Edits to an antibody Fv against a cyanobacterial PIN domain protein

The target is a PIN domain-containing protein from Cyanophyceae, possibly one domain of a longer chain.

Target sequence: MKAIFADTFYWIALINSRDTWHLRAIEVSQELSNSPLIISDGIIDELFAYSSKRGDLMRLKVSELYKIFLKDPNIQIIFYTPEIRQKGIDLYEQRPDKGYSLVDCISMVIMKEIGISEVLTNDKHFAQEGFTILFPE

Starting Fv: VH: EVQLVESGGGLIQPGGSLRLSCVVSGFTISKYAMSWIRQAPGKGLEWVSVIWYSGNTQYADSVKGRFTISRDSSQNTLYLQMNSLRAEDTAVYYCARLYPVPSAWGQGTLVTVSS VL: DIQMTQSPSPLSASVGDRVTITCQASQDVAFFLNWYQQKPGKAPKLLIHDAFDLQAGVPSRFSGSGSGTDFTFTISSLQPEDIATYYCQQAFSSPITFGGGTKVEIK

Here is the predicted structure of the unmutated complex.
Amino acid sequence: MKAIFADTFYWIALINSRDTWHLRAIEVSQELSNSPLIISDGIIDELFAYSSKRGDLMRLKVSELYKIFLKDPNIQIIFYTPEIRQKGIDLYEQRPDKGYSLVDCISMVIMKEIGISEVLTNDKHFAQEGFTILFPE
Amino acid sequence: EVQLVESGGGLIQPGGSLRLSCVVSGFTISKYAMSWIRQAPGKGLEWVSVIWYSGNTQYADSVKGRFTISRDSSQNTLYLQMNSLRAEDTAVYYCARLYPVPSAWGQGTLVTVSS
Amino acid sequence: DIQMTQSPSPLSASVGDRVTITCQASQDVAFFLNWYQQKPGKAPKLLIHDAFDLQAGVPSRFSGSGSGTDFTFTISSLQPEDIATYYCQQAFSSPITFGGGTKVEIK
Repeated sequence: MKAIFADTFYWIALINSRDTWHLRAIEVSQELSNSPLIISDGIIDELFAYSSKRGDLMRLKVSELYKIFLKDPNIQIIFYTPEIRQKGIDLYEQRPDKGYSLVDCISMVIMKEIGISEVLTNDKHFAQEGFTILFPE
Repeated sequence: EVQLVESGGGLIQPGGSLRLSCVVSGFTISKYAMSWIRQAPGKGLEWVSVIWYSGNTQYADSVKGRFTISRDSSQNTLYLQMNSLRAEDTAVYYCARLYPVPSAWGQGTLVTVSS
Repeated sequence: DIQMTQSPSPLSASVGDRVTITCQASQDVAFFLNWYQQKPGKAPKLLIHDAFDLQAGVPSRFSGSGSGTDFTFTISSLQPEDIATYYCQQAFSSPITFGGGTKVEIK
């Protein structure tokens, strides 16, 4: 089975029932429940930052997701190395006219190095770099 | 107002076929995963089949190869084609949108498979 | 497939009693656990989603708690209109699966 990168967008859509994409994300998570997912520690950090000021329930949901990230054999966490971070910074610098975050740049580097082309996001920055976004509209 | 209305149930002999319909109003079925759930008399709820937003389908092992879920977006209607029916398929069949909150269920249509 | 085990089944209680139903998943489902109420001859009605979140219009005497594999549904003070069968359902992975149900009766 081909792996799919799961961007912070996807996890936020899953945990926040008022997110515009919540219903679609729930359906996608069910359909893809046995598919290999890739995340990075950058995605994890963004998710915890998102929840930190959004109340006790949102903070609990993120903590429970993190336990799943550790236990689910279908989910692989790619930890940043100095090399991966530097490649992400290089991409960041090579696109001075784009609004790419460093987390996005490192995610794109990971995807290219692992050879995956699909990402659970609505962020058109990934499409601009030739990746297939799975929440295009 | 969301409404799901099942029809097509009835009495059928083992080995026979039935097609269930679910006419939906209040939302567009092709934008959601749509499911069939069944409940044998006096028993609990059993998932039967789903058609995902993508159009991909999945089936419970007990019905795989015999049942086919489909949808017609122009008529906003969900279908379940049931072939090679068995006595254990006897149940009330519900059409449902399970994944959005709140979920939406029809009132069910009874299928009885008996000699 | 994720198996969902409910207890007790059945359950008898008096009006005003605190009623507790438990649900155990065969694997970690995080908080993706729903609770349904079904009255005789009617379709199931979603009461609680994501283990904790009451649906709009659901009385506050209903509550849910738990995460991972162990979940609890509570009616703080049983009312006559709460006579029904209650089901848990995991929403973590496909195929979705239901608990066997708990029929709540008045003594």

The site is mostly helical. One side presents the polar residues E27, Q30 and E31 beside L23 and I26. The other offers hydrophobic L57, L60, L65 and I68 among charged K61, E64 and K71. Target residues have no prefix, while binder residues carry H: or L: for the heavy or light chain and are numbered sequentially along each.

All structures and effects described here are computed predictions, not measurements. Each round edits the parent, the best design so far, which stays in place unless a variant improves on it.

Round 1 makes H:A33K/L:D28I/L:F32W/L:S93T. In the parent, H:A33 rests on E27 and hydrogen-bonds to it through the backbone. L:D28 pairs with K71, L:F32 lies against I26 and L65, and L:S93 grazes Q30 and S33. What follows for predicted binding is a large impairment. The variant cannot be placed reliably on the target. Crowding at H:33 or L:32 is plausible, but no edit is isolated.

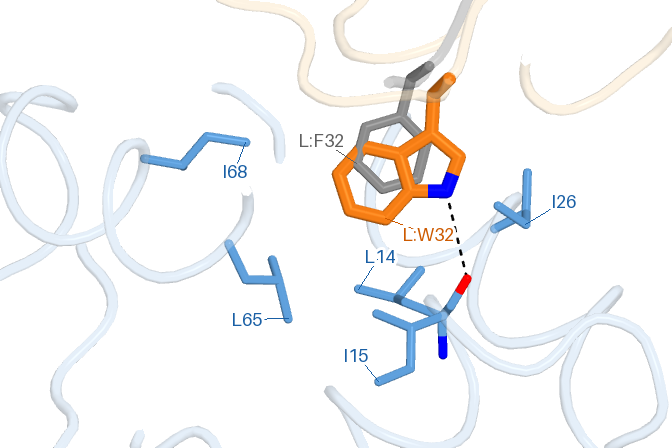
L:F32W with the old side chain in gray, the new one in orange, and target L14, I15, I26, L65 and I68 in blue. The close-ups each come from a single predicted structure, whose polar contacts are dashed; only those that persist from model to model count as bonds in the text.

Round 2 makes H:I29V, shortening a CDR-H1 residue with no consistent target contact. For this variant, the interface is predicted to bind worse. Valine also stays clear of the target, yet H:Y99 loses its packing against E27 and Q30, and L:F92 its backbone hydrogen bond to Q30. The isoleucine may support the binding loops from within.

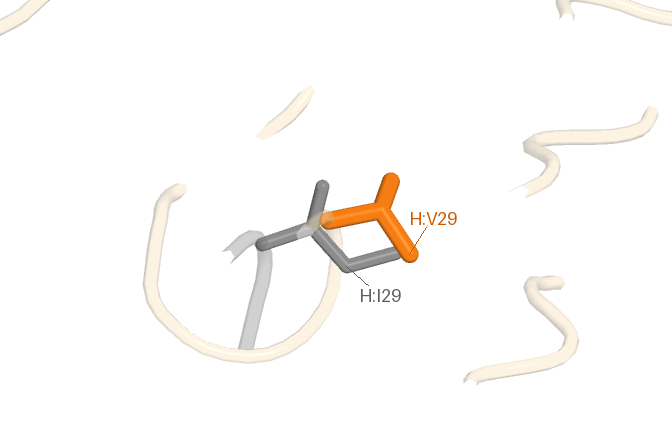
H:I29V, with no target residue close enough to draw.

Round 3 makes H:S54R/H:P100V/L:F32Y/L:D53E. H:S54 hydrogen-bonds to E31, H:P100 rests on L23, L:F32 covers I26 and L65, and L:D53 forms a salt bridge with K61. All told, the variant is expected to bind more weakly. H:R54 reaches E118 and H:V100 meets I26, E27 and Q30, but L:Y32 loses steady contact, L:E53 trades K61 for S17, and H:Y99 leaves I26 and Q30. The lost aromatic packing may outweigh the gains.

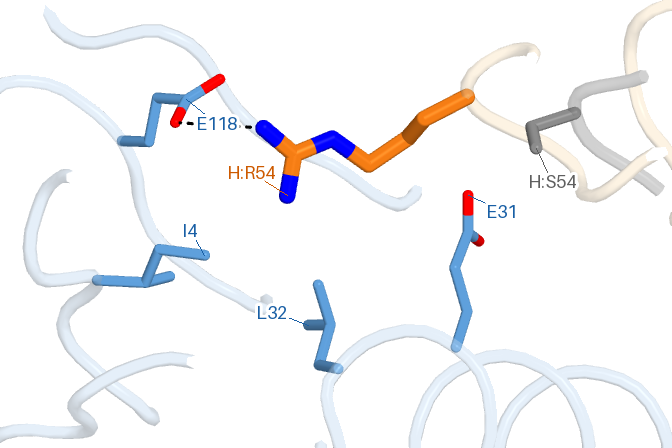
H:S54R with target I4, E31, L32 and E118.

Round 4 makes H:A33K/H:P100V/L:F92S/L:I96A. H:A33 sits on E27 and H:P100 on L23, while L:F92 leans on I68 and L:I96 brushes Q30. In the prediction, these edits hurt binding badly. No dependable complex emerges. Lysine may not fit at H:33, and both light-chain edits remove hydrophobic bulk, but their effects cannot be separated.

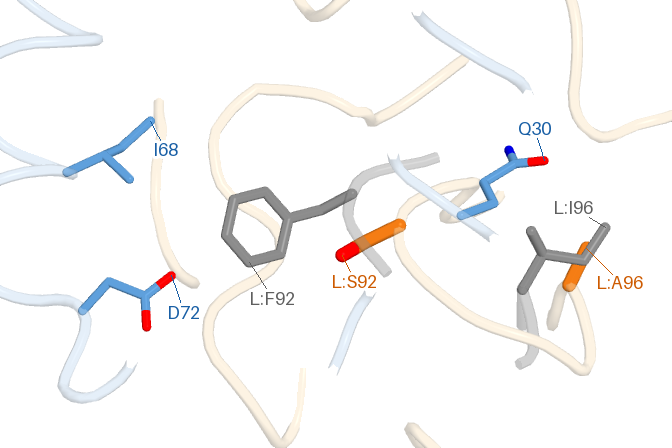
L:F92S/L:I96A with target Q30, I68 and D72.

Round 5 makes H:S54G/H:N56D/L:D50E/L:S94L. H:S54 and H:N56 both hydrogen-bond to E31, L:D50 grazes K61, and the backbone of L:S94 bonds to S33. The predicted result is a severe impairment of binding, with no clear docking arrangement. A likely contributor is that E31 loses side-chain hydrogen-bond donors and faces a negative charge instead.

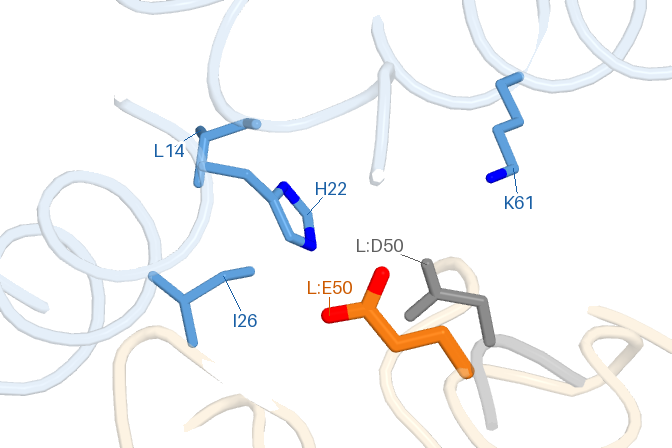
L:D50E, laid onto the parent's pose, with target L14, H22, I26 and K61.

Round 6 makes H:N56R/L:S93T, replacing the asparagine bonded to E31 and a serine that skims Q30 and S33. The modelled interface binds about as well as the parent's. H:R56 forms a salt bridge with E31, L:T93 remains marginal, and H:Y99 stops packing against E27. One polar link to E31 seems to substitute for another, and the parent stays.

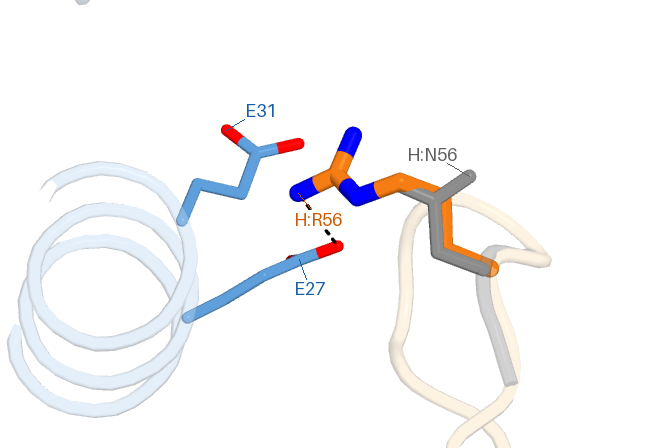
H:N56R with target E27 and E31, the parent laid onto the new pose.

Round 7 makes H:Y32L/H:A33V. H:Y32 only brushes E27, whereas H:A33 sits directly against it. Overall, the variant is predicted to bind far more weakly, and its position on the target is uncertain. Branched valine may be too bulky where the backbone approaches E27, although the loss of tyrosine could contribute.

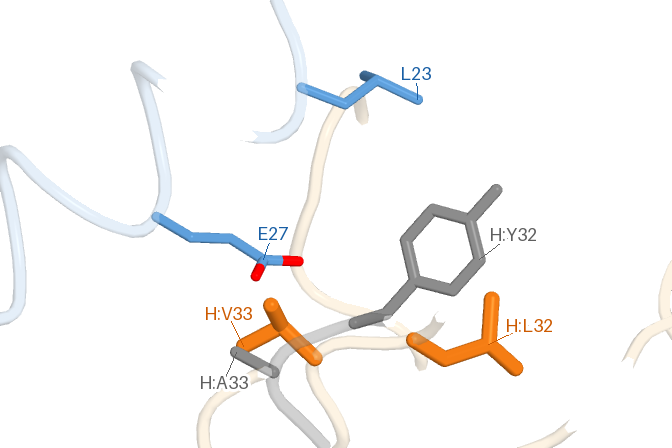
H:Y32L/H:A33V, laid onto the parent's pose, with target L23 and E27.

Round 8 makes H:N56Y alone, again replacing a hydrogen-bond partner of E31. The edit greatly hurts computed binding and leaves no trustworthy pose. Since arginine is tolerated here, size alone is an unlikely cause. A rigid ring probably cannot fit beside E31 as a small amide or a flexible chain can.

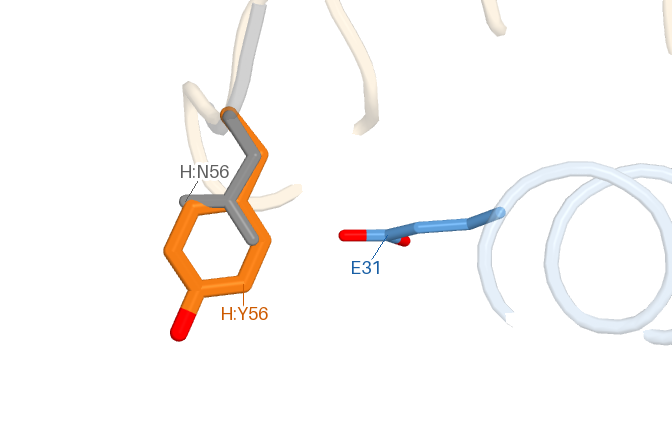
H:N56Y, laid onto the parent's pose, with target E31.

Round 9 makes L:S94H in CDR-L3, where the serine's backbone hydrogen-bonds to S33. What follows is an impairment of predicted binding. Histidine merely grazes Q30, and both the S33 bond and the neighbouring bond from L:F92 to Q30 disappear. The ring may hold this loop's backbone away from the target.

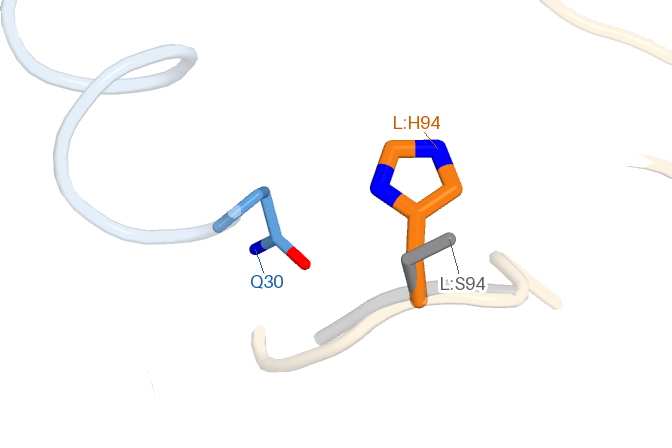
L:S94H with target Q30, the parent laid onto the new pose.

Round 10 makes H:Q58K at a CDR-H2 position in faint contact with E31. For this variant, the interface is predicted to bind far better, and it becomes the parent. The lysine only brushes N34, so direct contacts do not explain the gain. Longer-range attraction to the acidic E27 and E31 patch is one possibility.

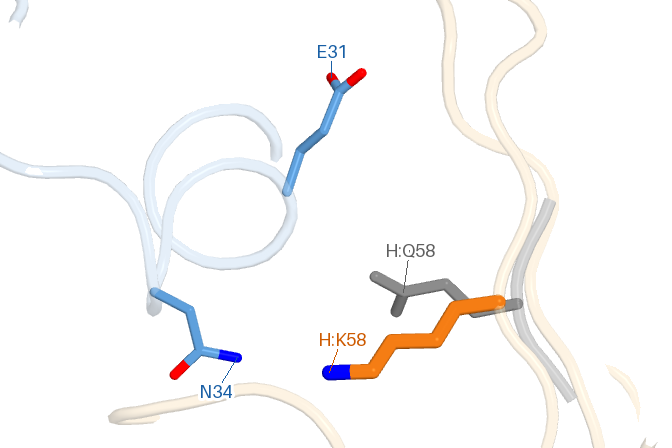
H:Q58K with target E31 and N34.

Round 11 makes L:D50H/L:A91D. L:D50 lightly touches L14, H22 and K61, and the backbone of L:A91 bonds to Q30. All told, the variant is expected to bind more weakly. L:H50 remains marginal and L:D91 keeps the bond, but the binder shifts. H:K58 gains a salt bridge with E31 while H:A33 leaves E27 and H:W52 stops packing against E31. An acid near Q30 may be poorly accommodated, though either edit could cause the shift.

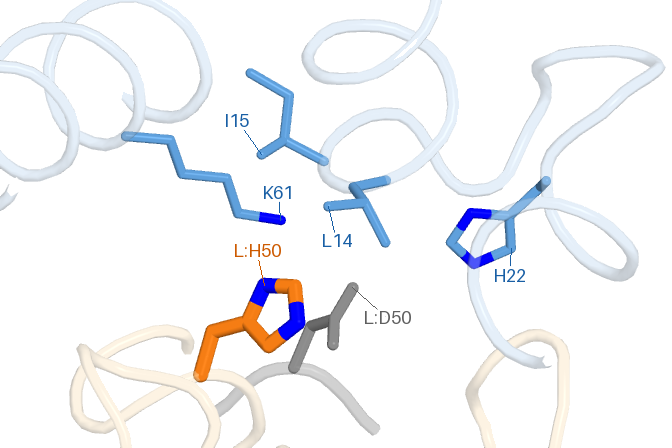
L:D50H with target L14, I15, H22 and K61.

Round 12 makes H:Y53R/L:D28N/L:H49F/L:S94T. H:Y53 lies against R24, and L:D28 touches I68 and pairs with K71 near the like-charged E64. Framework residue L:H49 grazes H22, and L:S94 bonds to S33. Together the edits help predicted binding, and all pass into the new parent. L:N28 keeps I68 while shedding both charge interactions, L:F49 and L:T94 make only light contact, and L:D53 gains a hydrogen bond to S17. H:R53 lies against R24 despite their shared charge. The contacts single out no cause.

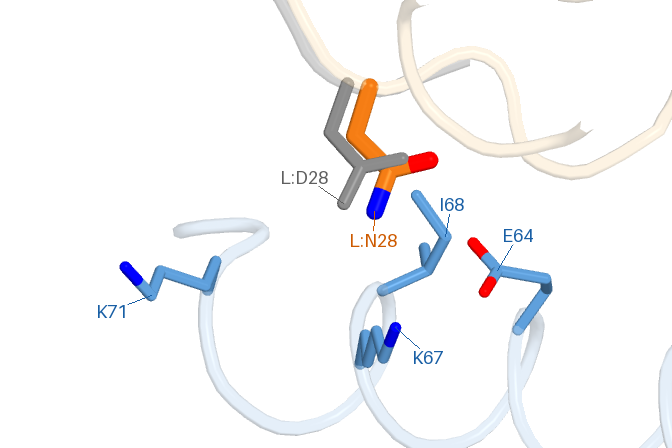
L:D28N with target E64, K67, I68 and K71.

Round 13 makes H:Y32S/L:N28S/L:D50N/L:F92M. In this parent H:Y32 rests on L23, L:N28 and L:F92 meet I68, and L:D50 hydrogen-bonds to H22. A large impairment of binding is predicted. L:N50 and L:M92 keep their partners, but H:S32 leaves L23 and L:S28 scarcely reaches I68. Thinner hydrophobic coverage, or the lost charge at L:50, may account for it.

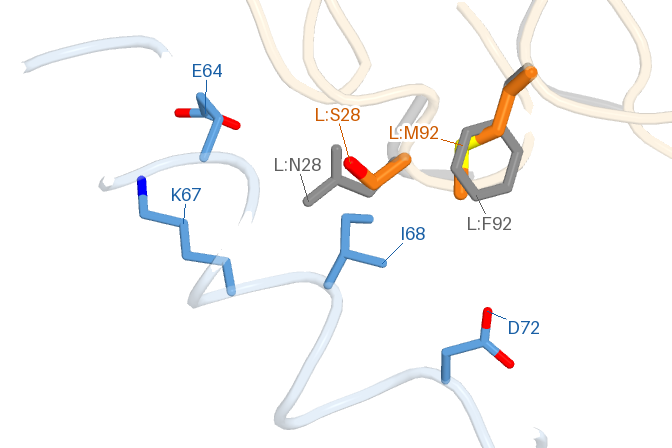
L:N28S/L:F92M with target E64, K67, I68 and D72.

Round 14 makes H:Y32R alone, replacing the ring that rests on L23. The modelled interface binds much as before, and the edit is not kept. Arginine forms a salt bridge with E27 instead, apparently an even exchange for the packing.

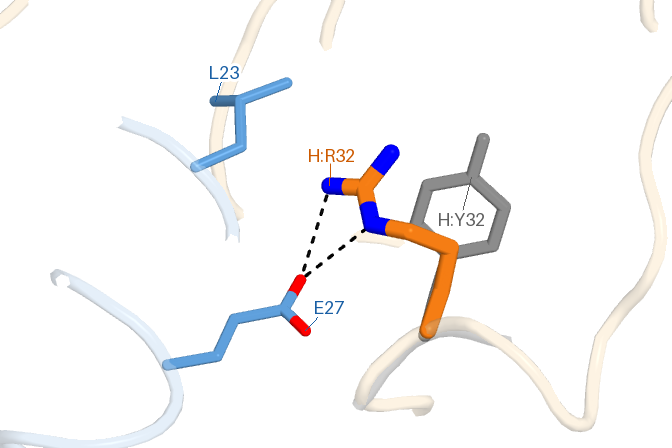
H:Y32R with target L23 and E27.

Round 15 makes H:P100G/L:N28D. H:P100 in CDR-H3 now only skims L23, and L:N28 touches I68. On balance, the variant is predicted to bind more strongly, and it becomes the parent. The restored aspartate regains K71, though it again sits near E64. L:A30 returns to I68 and L:T94 engages Q30, while H:Y32 leaves L23. Glycine adds no contact but may let the loop settle, so either edit could be responsible.

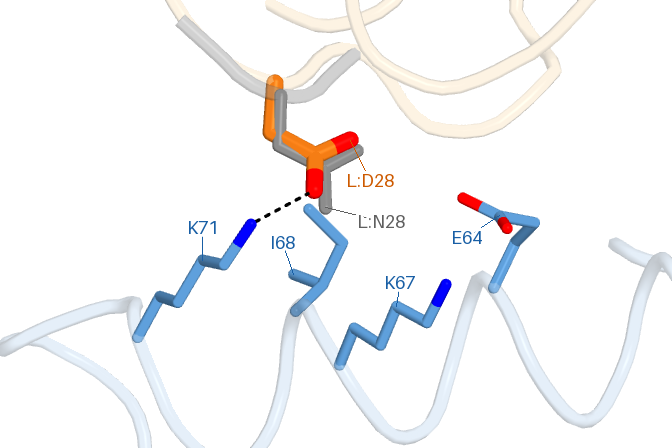
L:N28D with target E64, K67, I68 and K71.

Round 16 makes H:A33H/H:R53T/H:G100I/L:T94S. H:A33 sits on E27, H:R53 on R24 and L:T94 on Q30, while H:G100 grazes L23. These edits hurt computed binding greatly. The binder moves, with H:H33 and H:I100 against L23, H:T53 away from R24, and L:S94 still bonded to Q30. H:S54 and H:N56 both lose their hydrogen bonds to E31. Added bulk at H:33 and H:100 may push the heavy chain out of register.

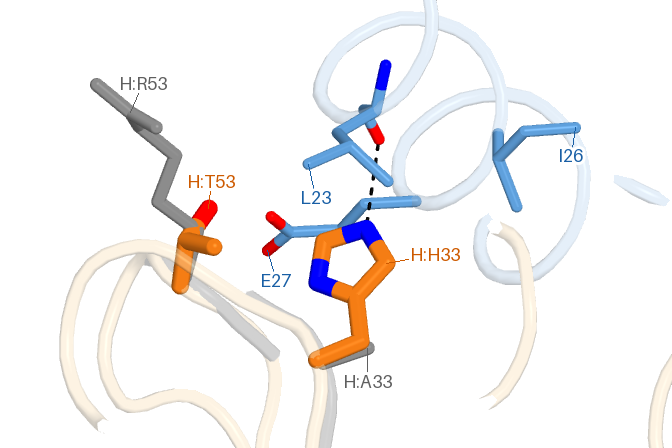
H:A33H/H:R53T with target L23, I26 and E27, the parent laid onto the new pose.

Round 17 makes H:Y32N/H:Y99Q/L:D28Y/L:D53N. H:Y32 brushes E27, and H:Y99 spans L23, I26, E27 and Q30. L:D28 and L:D53 pair with K71 and K61, respectively. All told, the variant is expected to bind far more weakly. H:N32 has no steady contact, H:Q99 retains only L23, and both salt bridges vanish. L:Y28 bonds to E64 and lies against K67 and I68, which seems too little to offset those losses.

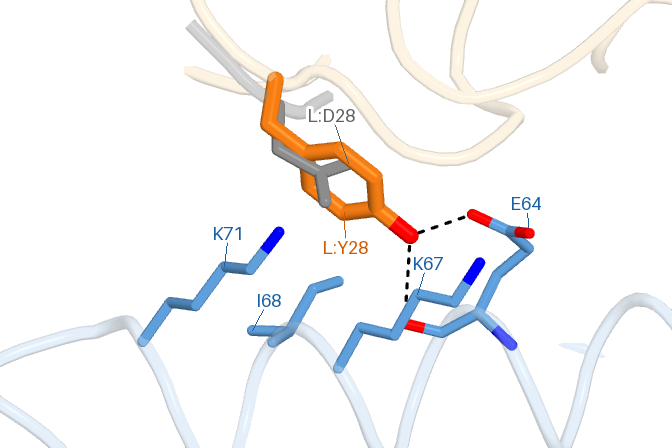
L:D28Y with target E64, K67, I68 and K71.

The best design overall is the round 15 variant, which differs from the start by H:Y53R/H:Q58K/H:P100G/L:H49F/L:S94T. It is predicted to bind far better than the starting Fv, and its interface is modelled with confidence.

Final Fv: VH: EVQLVESGGGLIQPGGSLRLSCVVSGFTISKYAMSWIRQAPGKGLEWVSVIWRSGNTKYADSVKGRFTISRDSSQNTLYLQMNSLRAEDTAVYYCARLYGVPSAWGQGTLVTVSS VL: DIQMTQSPSPLSASVGDRVTITCQASQDVAFFLNWYQQKPGKAPKLLIFDAFDLQAGVPSRFSGSGSGTDFTFTISSLQPEDIATYYCQQAFSTPITFGGGTKVEIK

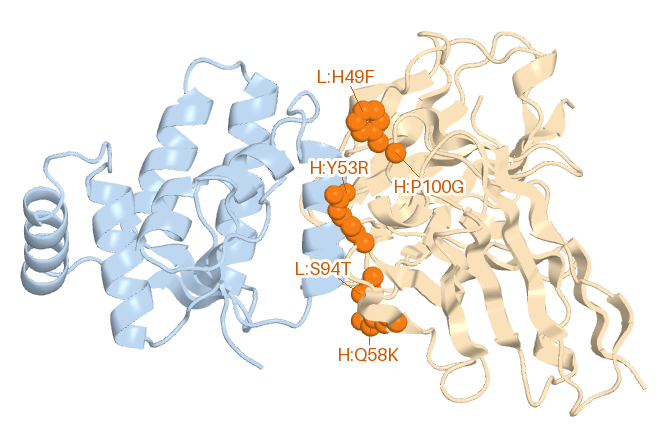
The whole final complex, with the target in pale blue, the binder in pale orange, and side chains that differ from the start as orange spheres.

The predictions favor a binder that fits closely around E27, Q30 and E31. That means a small alanine at H:33, aromatic rings at H:52 and H:99, and hydrogen-bond donors for E31 at H:54 and H:56. A small hydroxyl-bearing residue suits L:94. Lysine at H:58 is the only edit shown to improve predicted binding by itself, while the other retained edits are supported only in combination.

Across the rest of the site, the favored design covers hydrophobic surface with phenylalanines at L:31, L:32, L:52 and L:92. Aspartates at L:28 and L:53 face K71 and K61, and another at L:50 bonds to H22. The predictions argue against tyrosine at H:56, histidine at L:94 and shortening H:I29 to valine. With less certainty, because the edits come in groups, they also disfavor enlarging H:A33, placing an acid opposite E31, and giving up aromatic packing on I26 and I68.